# Nanobody mutations at the surface of an ABM domain

The target was an ABM domain-containing protein from Myxococcota. Its site combined a helical surface with neighbouring strands and a loop. All structures and binding effects described here were predicted by computation, and none was measured in a laboratory.

Target sequence: MANMVIAVYRPREGHEARLLEVVREHVPALRRLGLATARPPVVLRAKDGSLLEIFEWVSAEAVEKAHHHPEVQKLWARFEEVCEWTPLGALEEAKVPFSHFDLVEF

Starting nanobody: QVQLVESGGGLVQAGGSLRLSCAASGRTSSILTMGWFRQAQGKEREFVATITRSGSSTYYTNSVKGRFTISRDDATNTVYLQMNSLKPEDTAIYYCAAANWAGPLNALKPEFVLYWGQGTQVTVSS

The predicted pose of the binder on its target:
């Protein structure tokens, strides 16, 4: 069963442009590998500069495969260089209803 | 809601072995990762080991590599931590953890955990 996720990436200081490059490549790479669905991702920018990527895995098994897929591991290493994963709840936007974000388009 | 129940803790002499168990029940279909954290008195809760849902990938903190083995019984939704060659510095409360983590296993942090067990004490005497 497919599942929607929200990933939150807080860019390391000075790596904001690099993070955007990695995010641009992320879902397309997962789709090419058969791990993400054809549903287009939504990418948002929070006030603190964090990016939110909303996308859909084809299944829980796809997530399983990602954990040991060499191409995904390389992609995750690039994320680790340019950002930290953070909980959604750490964003100020998570504290109020009707939060506004900037849309990021590639 | 997911409930995690640990068992298998206790007192053991240095060099000995223990096997911890964590049974998951409830709405477990969303759980992508399970694992173990530990907290020694006066210290932060620290990562020990993780395993993916089907058991295909595992990751261990450096201080336990080669001594601890995490495994999973899919039929019973139970995760095990086989702890061999135990040392006094392994003394801690061991917590079972469940998360829907979809990133590198080495980056799982306590603040990403959705469900915690109550903890089981492991005491290793010299």
């Amino acid at each position: 069963m497919a599942n929607m996720v929200i990933a939150v990436y807080r860019p390391r200081e000075g790596h904001e442009a690099r993070l955007l490059e990695v995010v641009r490549e992320h879902v397309p790479a997962l789709r090419r590998l058969g791990l993400a669905t054809a549903r287009p991702p939504v990418v948002l920018r929070a006030k603190d500069g964090s990016l939110l990527e909303i996308f859909e895995w084809v299944s829980a098994e796809a997530v399983e495969k990602a954990h040991h897929h060499p191409e995904v591991q390389k992609l995750w290493a690039r994320f680790e260089e340019v950002c930290e994963w953070t909980p959604l709840g750490a964003l100020e936007e998570a504290k109020v209803p009707f939060s506004h974000f900037d849309l990021v388009e590639f | 809601q997911v409930q995690l129940v640990e068992s298998g803790g206790g007192l053991v002499q240095a060099g000995g072995s223990l096997r911890l168990s964590c049974a998951a029940s409830g709405r477990t279909s969303s759980i992508l990762t399970m694992g173990w954290f530990r907290q020694a008195q006066g210290k932060e809760r620290e990562f020990v080991a993780t395993i993916t849902r089907s058991g295909s990938s595992t990751y261990y903190t450096n201080s336990v590599k080669g001594r601890f083995t995490i495994s999973r019984d899919d039929a019973t939704n139970t995760v095990y931590l086989q702890m061999n060659s135990l040392k006094p510095e392994d003394t801690a409360i061991y917590y079972c953890a469940a998360a829907n983590w979809a990133g590198p296993l080495n980056a799982l942090k306590p603040e990403f955990v959705l469900y915690w067990g109550q903890g089981t004490q492991v005491t290793v005497s010299s």

Numbering is sequential along each chain and follows no antibody scheme. Initially, the binder's CDR1 loop lay against target Ala60 and Val63, and CDR2 hydrogen-bonded to Glu64. CDR3 covered target Trp57, His67, Trp76, Glu80 and Trp85. Each step mutated the incumbent, the best design so far.

## 1. Positions 54 and 103

The predicted effect of histidine in place of Ser54 and isoleucine in place of Gly103 was to weaken binding. Ser54 had hydrogen-bonded to target Glu64, and the Gly103 backbone to target His67. The variant could not be placed reliably, and neither mutation could be blamed alone.

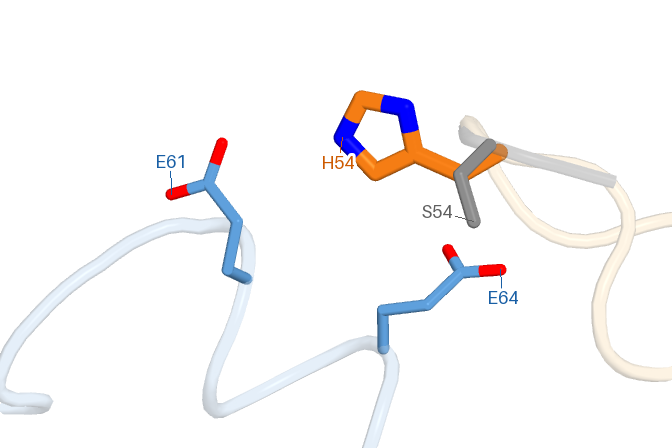
Histidine (orange) in place of Ser54 (gray), with target Glu61 and Glu64 (blue). Dashes in these pictures mark polar contacts in a single prediction; the text follows the consensus of the predictions, so the two can differ.

## 2. Positions 55 and 103

For histidine in place of Gly55 and methionine in place of Gly103, modelling indicated greatly impaired binding. Gly55 had only grazed target Glu64, while Gly103 had bonded to target His67. Either position may have lacked room for a side chain, but no dependable structure emerged to show this.

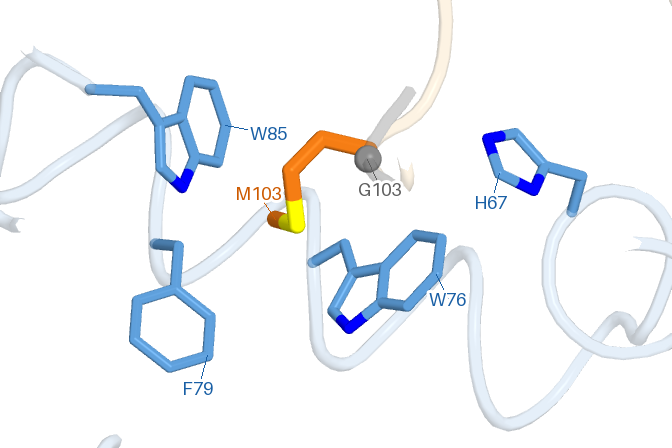
Methionine in place of Gly103, with target His67, Trp76, Phe79 and Trp85.

## 3. Positions 54 and 104

When lysine was put in place of Ser54 and phenylalanine in place of Pro104, predicted affinity fell sharply. Ser54 had bonded to target Glu64, and Pro104 had nestled against target Trp76, Glu80 and Trp85. The new contacts were uncertain, and the starting design remained the incumbent.

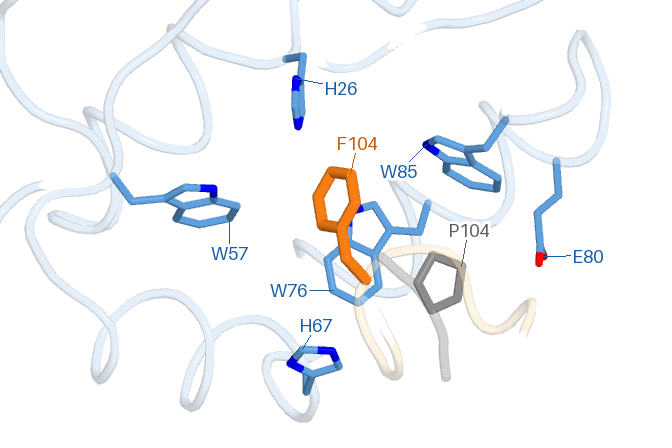
Phenylalanine in place of Pro104, overlaid on the incumbent's pose, with target residues including Trp76, Glu80 and Trp85.

## 4. Positions 33 and 106

With leucine in place of Thr33 and arginine in place of Asn106, the binder was predicted to outperform the incumbent by far. Both mutations were kept. Arg106 turned a hydrogen bond to target Glu80 into a salt bridge, and Leu33 brushed target His67 where threonine had made no lasting contact. The backbone bond to His67 moved from binder Gly103 to Trp101. Charge pairing may have helped, but this step did not separate the mutations.

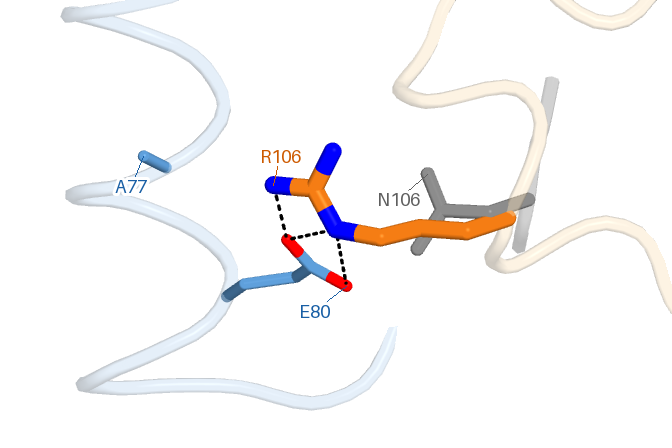
Arginine in place of Asn106, with target Ala77 and Glu80.

## 5. Position 102

Aspartate in place of Ala102 improved predicted binding and was carried forward. It preserved alanine's packing against target Trp57 and added a hydrogen bond, plausibly because a carboxylate readily accepts one from the indole NH. Binder Gly103 also regained its bond to target His67.

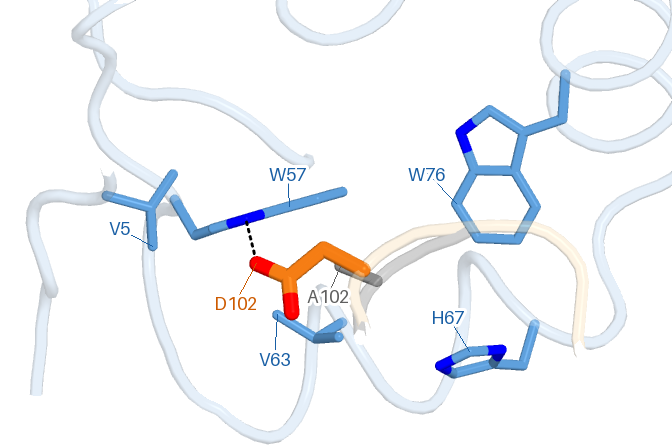
Aspartate in place of Ala102, with target residues including Trp57, Val63 and His67.

## 6. Position 52

The variant with histidine in place of Thr52 was expected to bind more avidly than the incumbent, and replaced it. Threonine had hydrogen-bonded to target Glu64 and leaned on His67. Histidine packed against both and bonded to His67, its ring apparently spanning the pair well. Binder Ser57 gained a bond to target Glu64, while the backbones of binder Arg53 and Ser54 lost theirs.

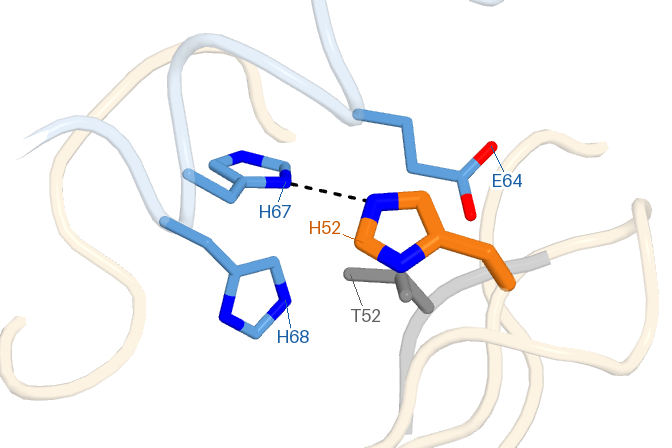
Histidine in place of Thr52, with target Glu64, His67 and His68.

## 7. Positions 32 and 33

What tryptophan in place of Leu32 and phenylalanine in place of Leu33 did to modelled binding was weaken it severely. Trp32 extended leucine's contact with target Val63 to Asn3 and Ala60, and Phe33 pressed more fully on target His67. Binder His52, however, lost its bond and packing with His67, suggesting that the larger rings displaced a more useful interaction.

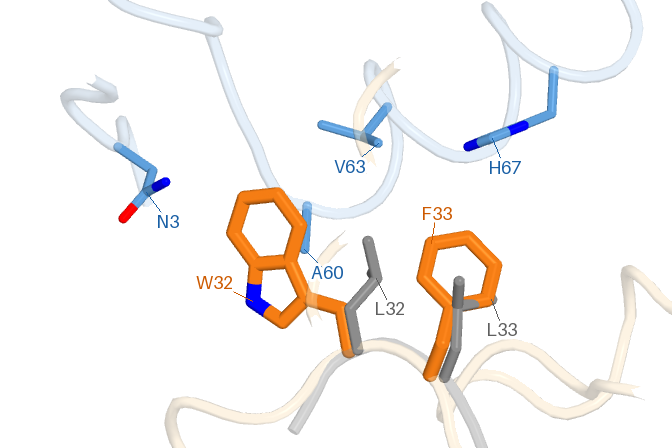
Tryptophan in place of Leu32 and phenylalanine in place of Leu33, with target Asn3, Ala60, Val63 and His67.

## 8. Positions 104 and 106

Modelling isoleucine in place of Pro104 and leucine in place of Arg106 gave much poorer binding. The mutations removed both the rigid ring beside target Trp76 and Trp85 and the charge paired with target Glu80. No trustworthy pose showed what the replacements did.

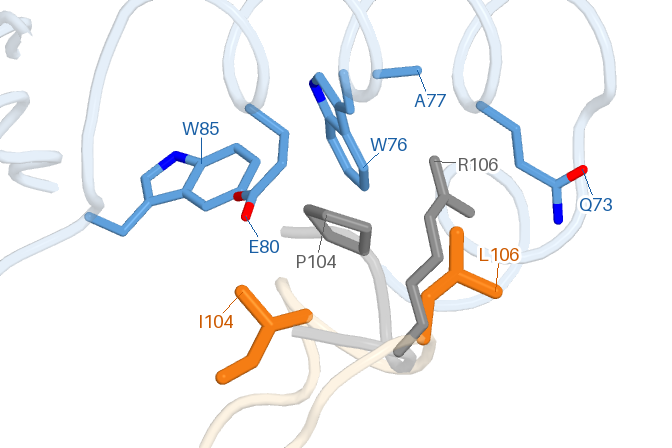
Isoleucine in place of Pro104 and leucine in place of Arg106, with target residues including Trp76, Glu80 and Trp85.

## 9. Position 32

When tyrosine was put in place of Leu32, computed affinity roughly held. Both side chains rested on target Val63, so the aromatic ring and its hydroxyl seemed to add nothing. Leucine stayed.

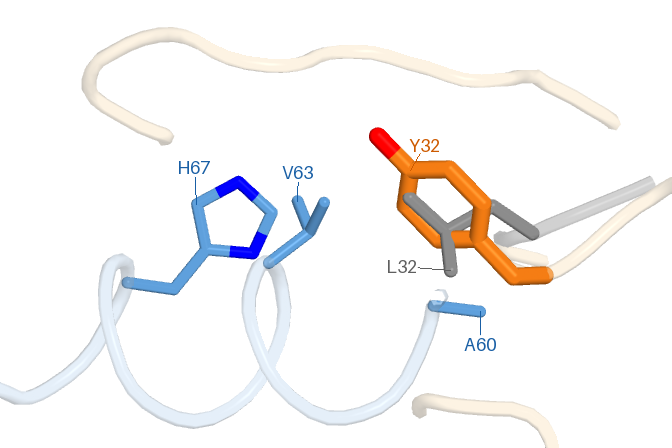
Tyrosine in place of Leu32, with target Ala60, Val63 and His67.

## 10. Position 103

With methionine in place of Gly103, now alone, the binder was predicted to fall far short of the incumbent. The backbone bond to target His67 survived, and the side chain reached target Tyr9, Trp76, Phe79 and Trp85. These added contacts did not explain the loss; crowding or strain in a loop suited to glycine was a possible cause.

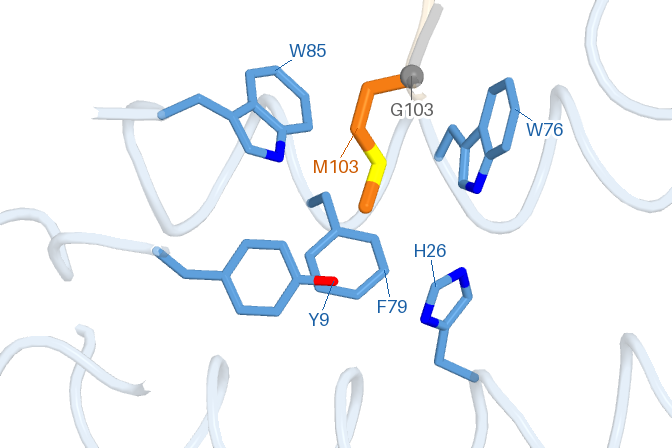
Methionine in place of Gly103, with target Tyr9, His26, Trp76, Phe79 and Trp85.

## 11. Positions 54 and 104

Proline in place of Ser54 and alanine in place of Pro104 greatly weakened predicted binding. The pair removed a hydroxyl bonded to target Glu64 and a ring packed against target Trp76, Glu80 and Trp85. Adding or removing proline could also have reshaped either loop, although the variant's placement was unresolved.

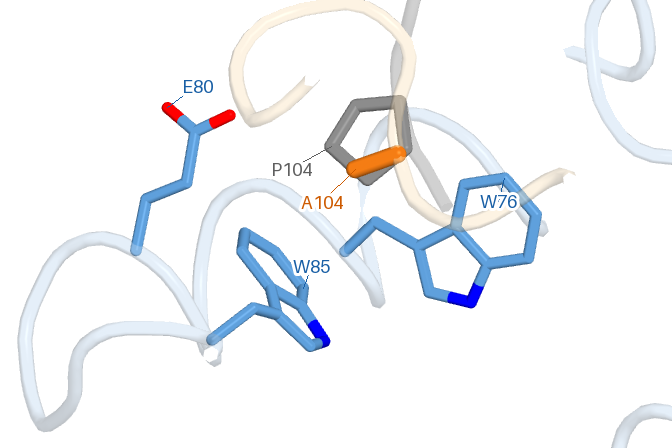
Alanine in place of Pro104, with target Trp76, Glu80 and Trp85.

## 12. Positions 56 and 99

The variant with glycine in place of Ser56 and phenylalanine in place of Ala99 was expected to bind more tightly, and became the incumbent. Ser56 had scarcely reached target Glu64, whereas Gly56 bonded to it through the backbone. Binder Leu32 and Ser54 gained packing on target Ala60, and binder His52 on target Val63. Neither residue at 99 steadily touched the target. Glycine may have let CDR2 settle closer, but an indirect contribution from Phe99 remained possible.

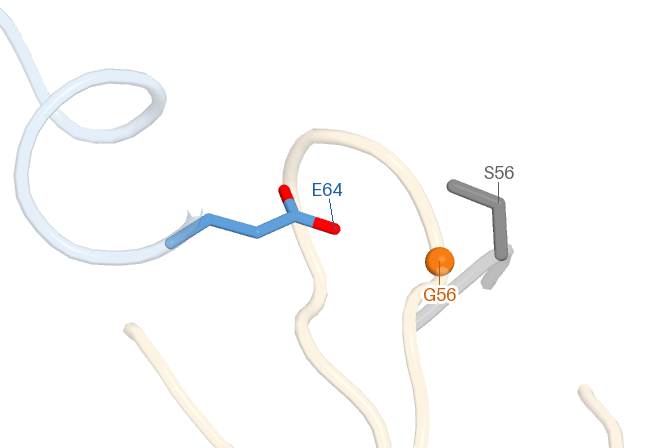
Glycine in place of Ser56, with target Glu64.

## 13. Positions 52 and 102

The computed effect of threonine in place of His52 and glycine in place of Asp102 was to weaken binding greatly. Thr52 engaged target Glu64 but gave up Val63 and His67. Gly102 exchanged contacts with target Trp57 and Val63 for a backbone bond to Trp76, which apparently did not compensate.

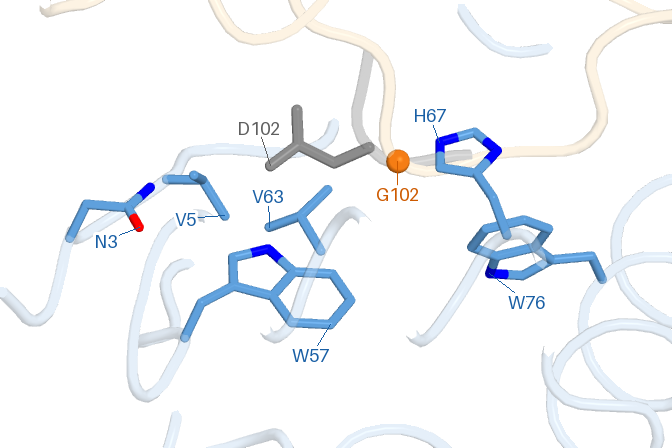
Glycine in place of Asp102, with target residues including Trp57, Val63 and Trp76.

## 14. Positions 106 and 107

For serine in place of both Arg106 and Ala107, modelling indicated essentially unaltered binding, and the incumbent stayed. Arginine's salt bridge to target Glu80 and bond to Gln73 disappeared. Both serines hydrogen-bonded to Glu80, however, and Ser107 kept the packing on target Trp85. Neutral donors thus seemed able to stand in for the charge.

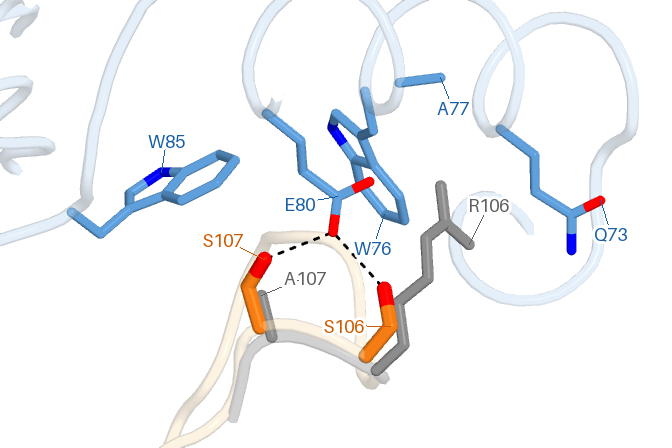
Serine in place of Arg106 and Ala107, with target residues including Gln73, Glu80 and Trp85.

## 15. Position 102

When valine was put in place of Asp102, predicted affinity dropped steeply. Valine still touched target Trp57 and Val63 but could not hydrogen-bond to the indole. Together with step 5, this suggested that the polar bond mattered beyond packing alone.

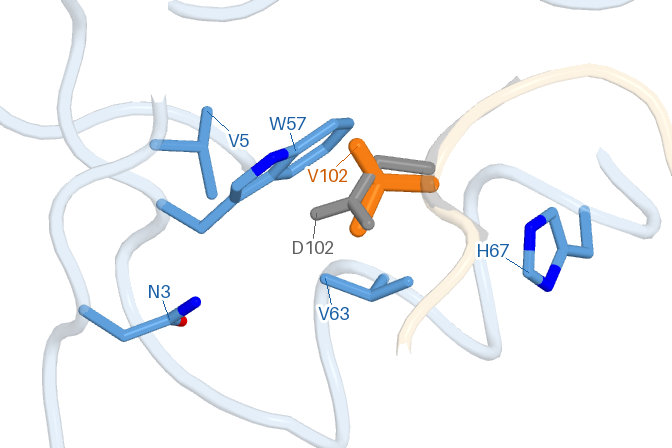
Valine in place of Asp102, with target residues including Trp57 and Val63.

## 16. Position 33

With serine in place of Leu33, the binder underperformed the incumbent in predicted binding. Only a glancing contact with target His67 was lost, so leucine may also have supported the binder's own loops.

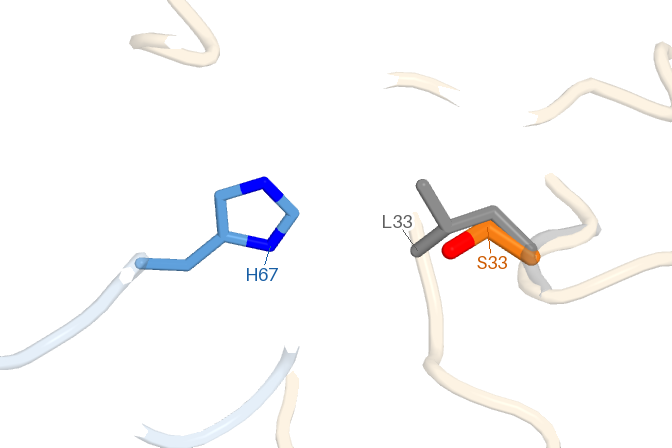
Serine in place of Leu33, with target His67.

## 17. Position 52

Threonine in place of His52, on its own, greatly weakened computed binding. It bonded to target Glu64 but lost histidine's bond to target His67 and packing on Val63. Binder Gly55 and Gly56 also lost their backbone bonds to Glu64, as they had in step 13, suggesting that histidine helped position CDR2.

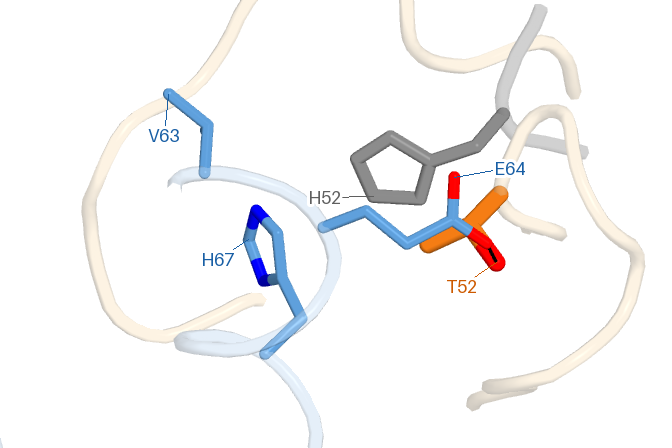
Threonine in place of His52, with target Val63, Glu64 and His67.

## The resulting design and the target's preferences

The best design came from step 12 and was predicted to bind far better than the start. It carried Leu33, His52, Gly56, Phe99, Asp102 and Arg106.

Final nanobody: QVQLVESGGGLVQAGGSLRLSCAASGRTSSILLMGWFRQAQGKEREFVATIHRSGGSTYYTNSVKGRFTISRDDATNTVYLQMNSLKPEDTAIYYCAAFNWDGPLRALKPEFVLYWGQGTQVTVSS

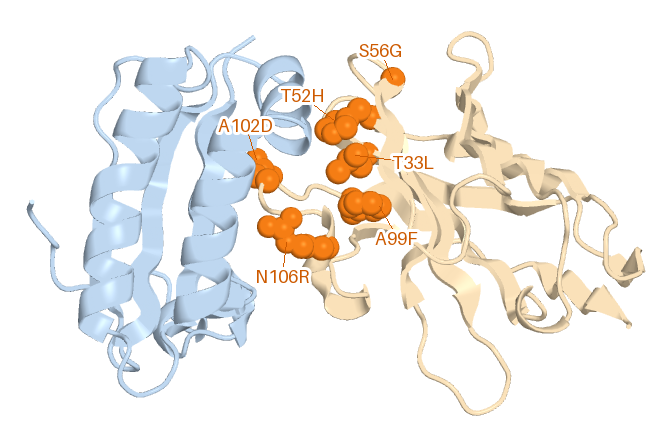
The final complex, with the target pale blue, the binder pale orange and side chains that differ from the start as orange spheres.

In CDR3, the predictions favored aspartate at 102 to accept a hydrogen bond from target Trp57, glycine at 103, and donors for target Glu80, either Arg106 or serines at 106 and 107. In CDR2, they favored histidine at 52 against target Val63, Glu64 and His67, followed by small residues at 54 to 57 offering backbone or hydroxyl donors to Glu64, though Gly56 was tested only alongside Phe99. In CDR1, they favored leucine at 33 and accepted leucine or tyrosine at 32.

The predictions disfavored bulk at binder position 103, valine at 102, and large aromatics together at 32 and 33. They also favored keeping binder Ser54 and Pro104, the latter against target Trp76 and Trp85, although neither was mutated alone.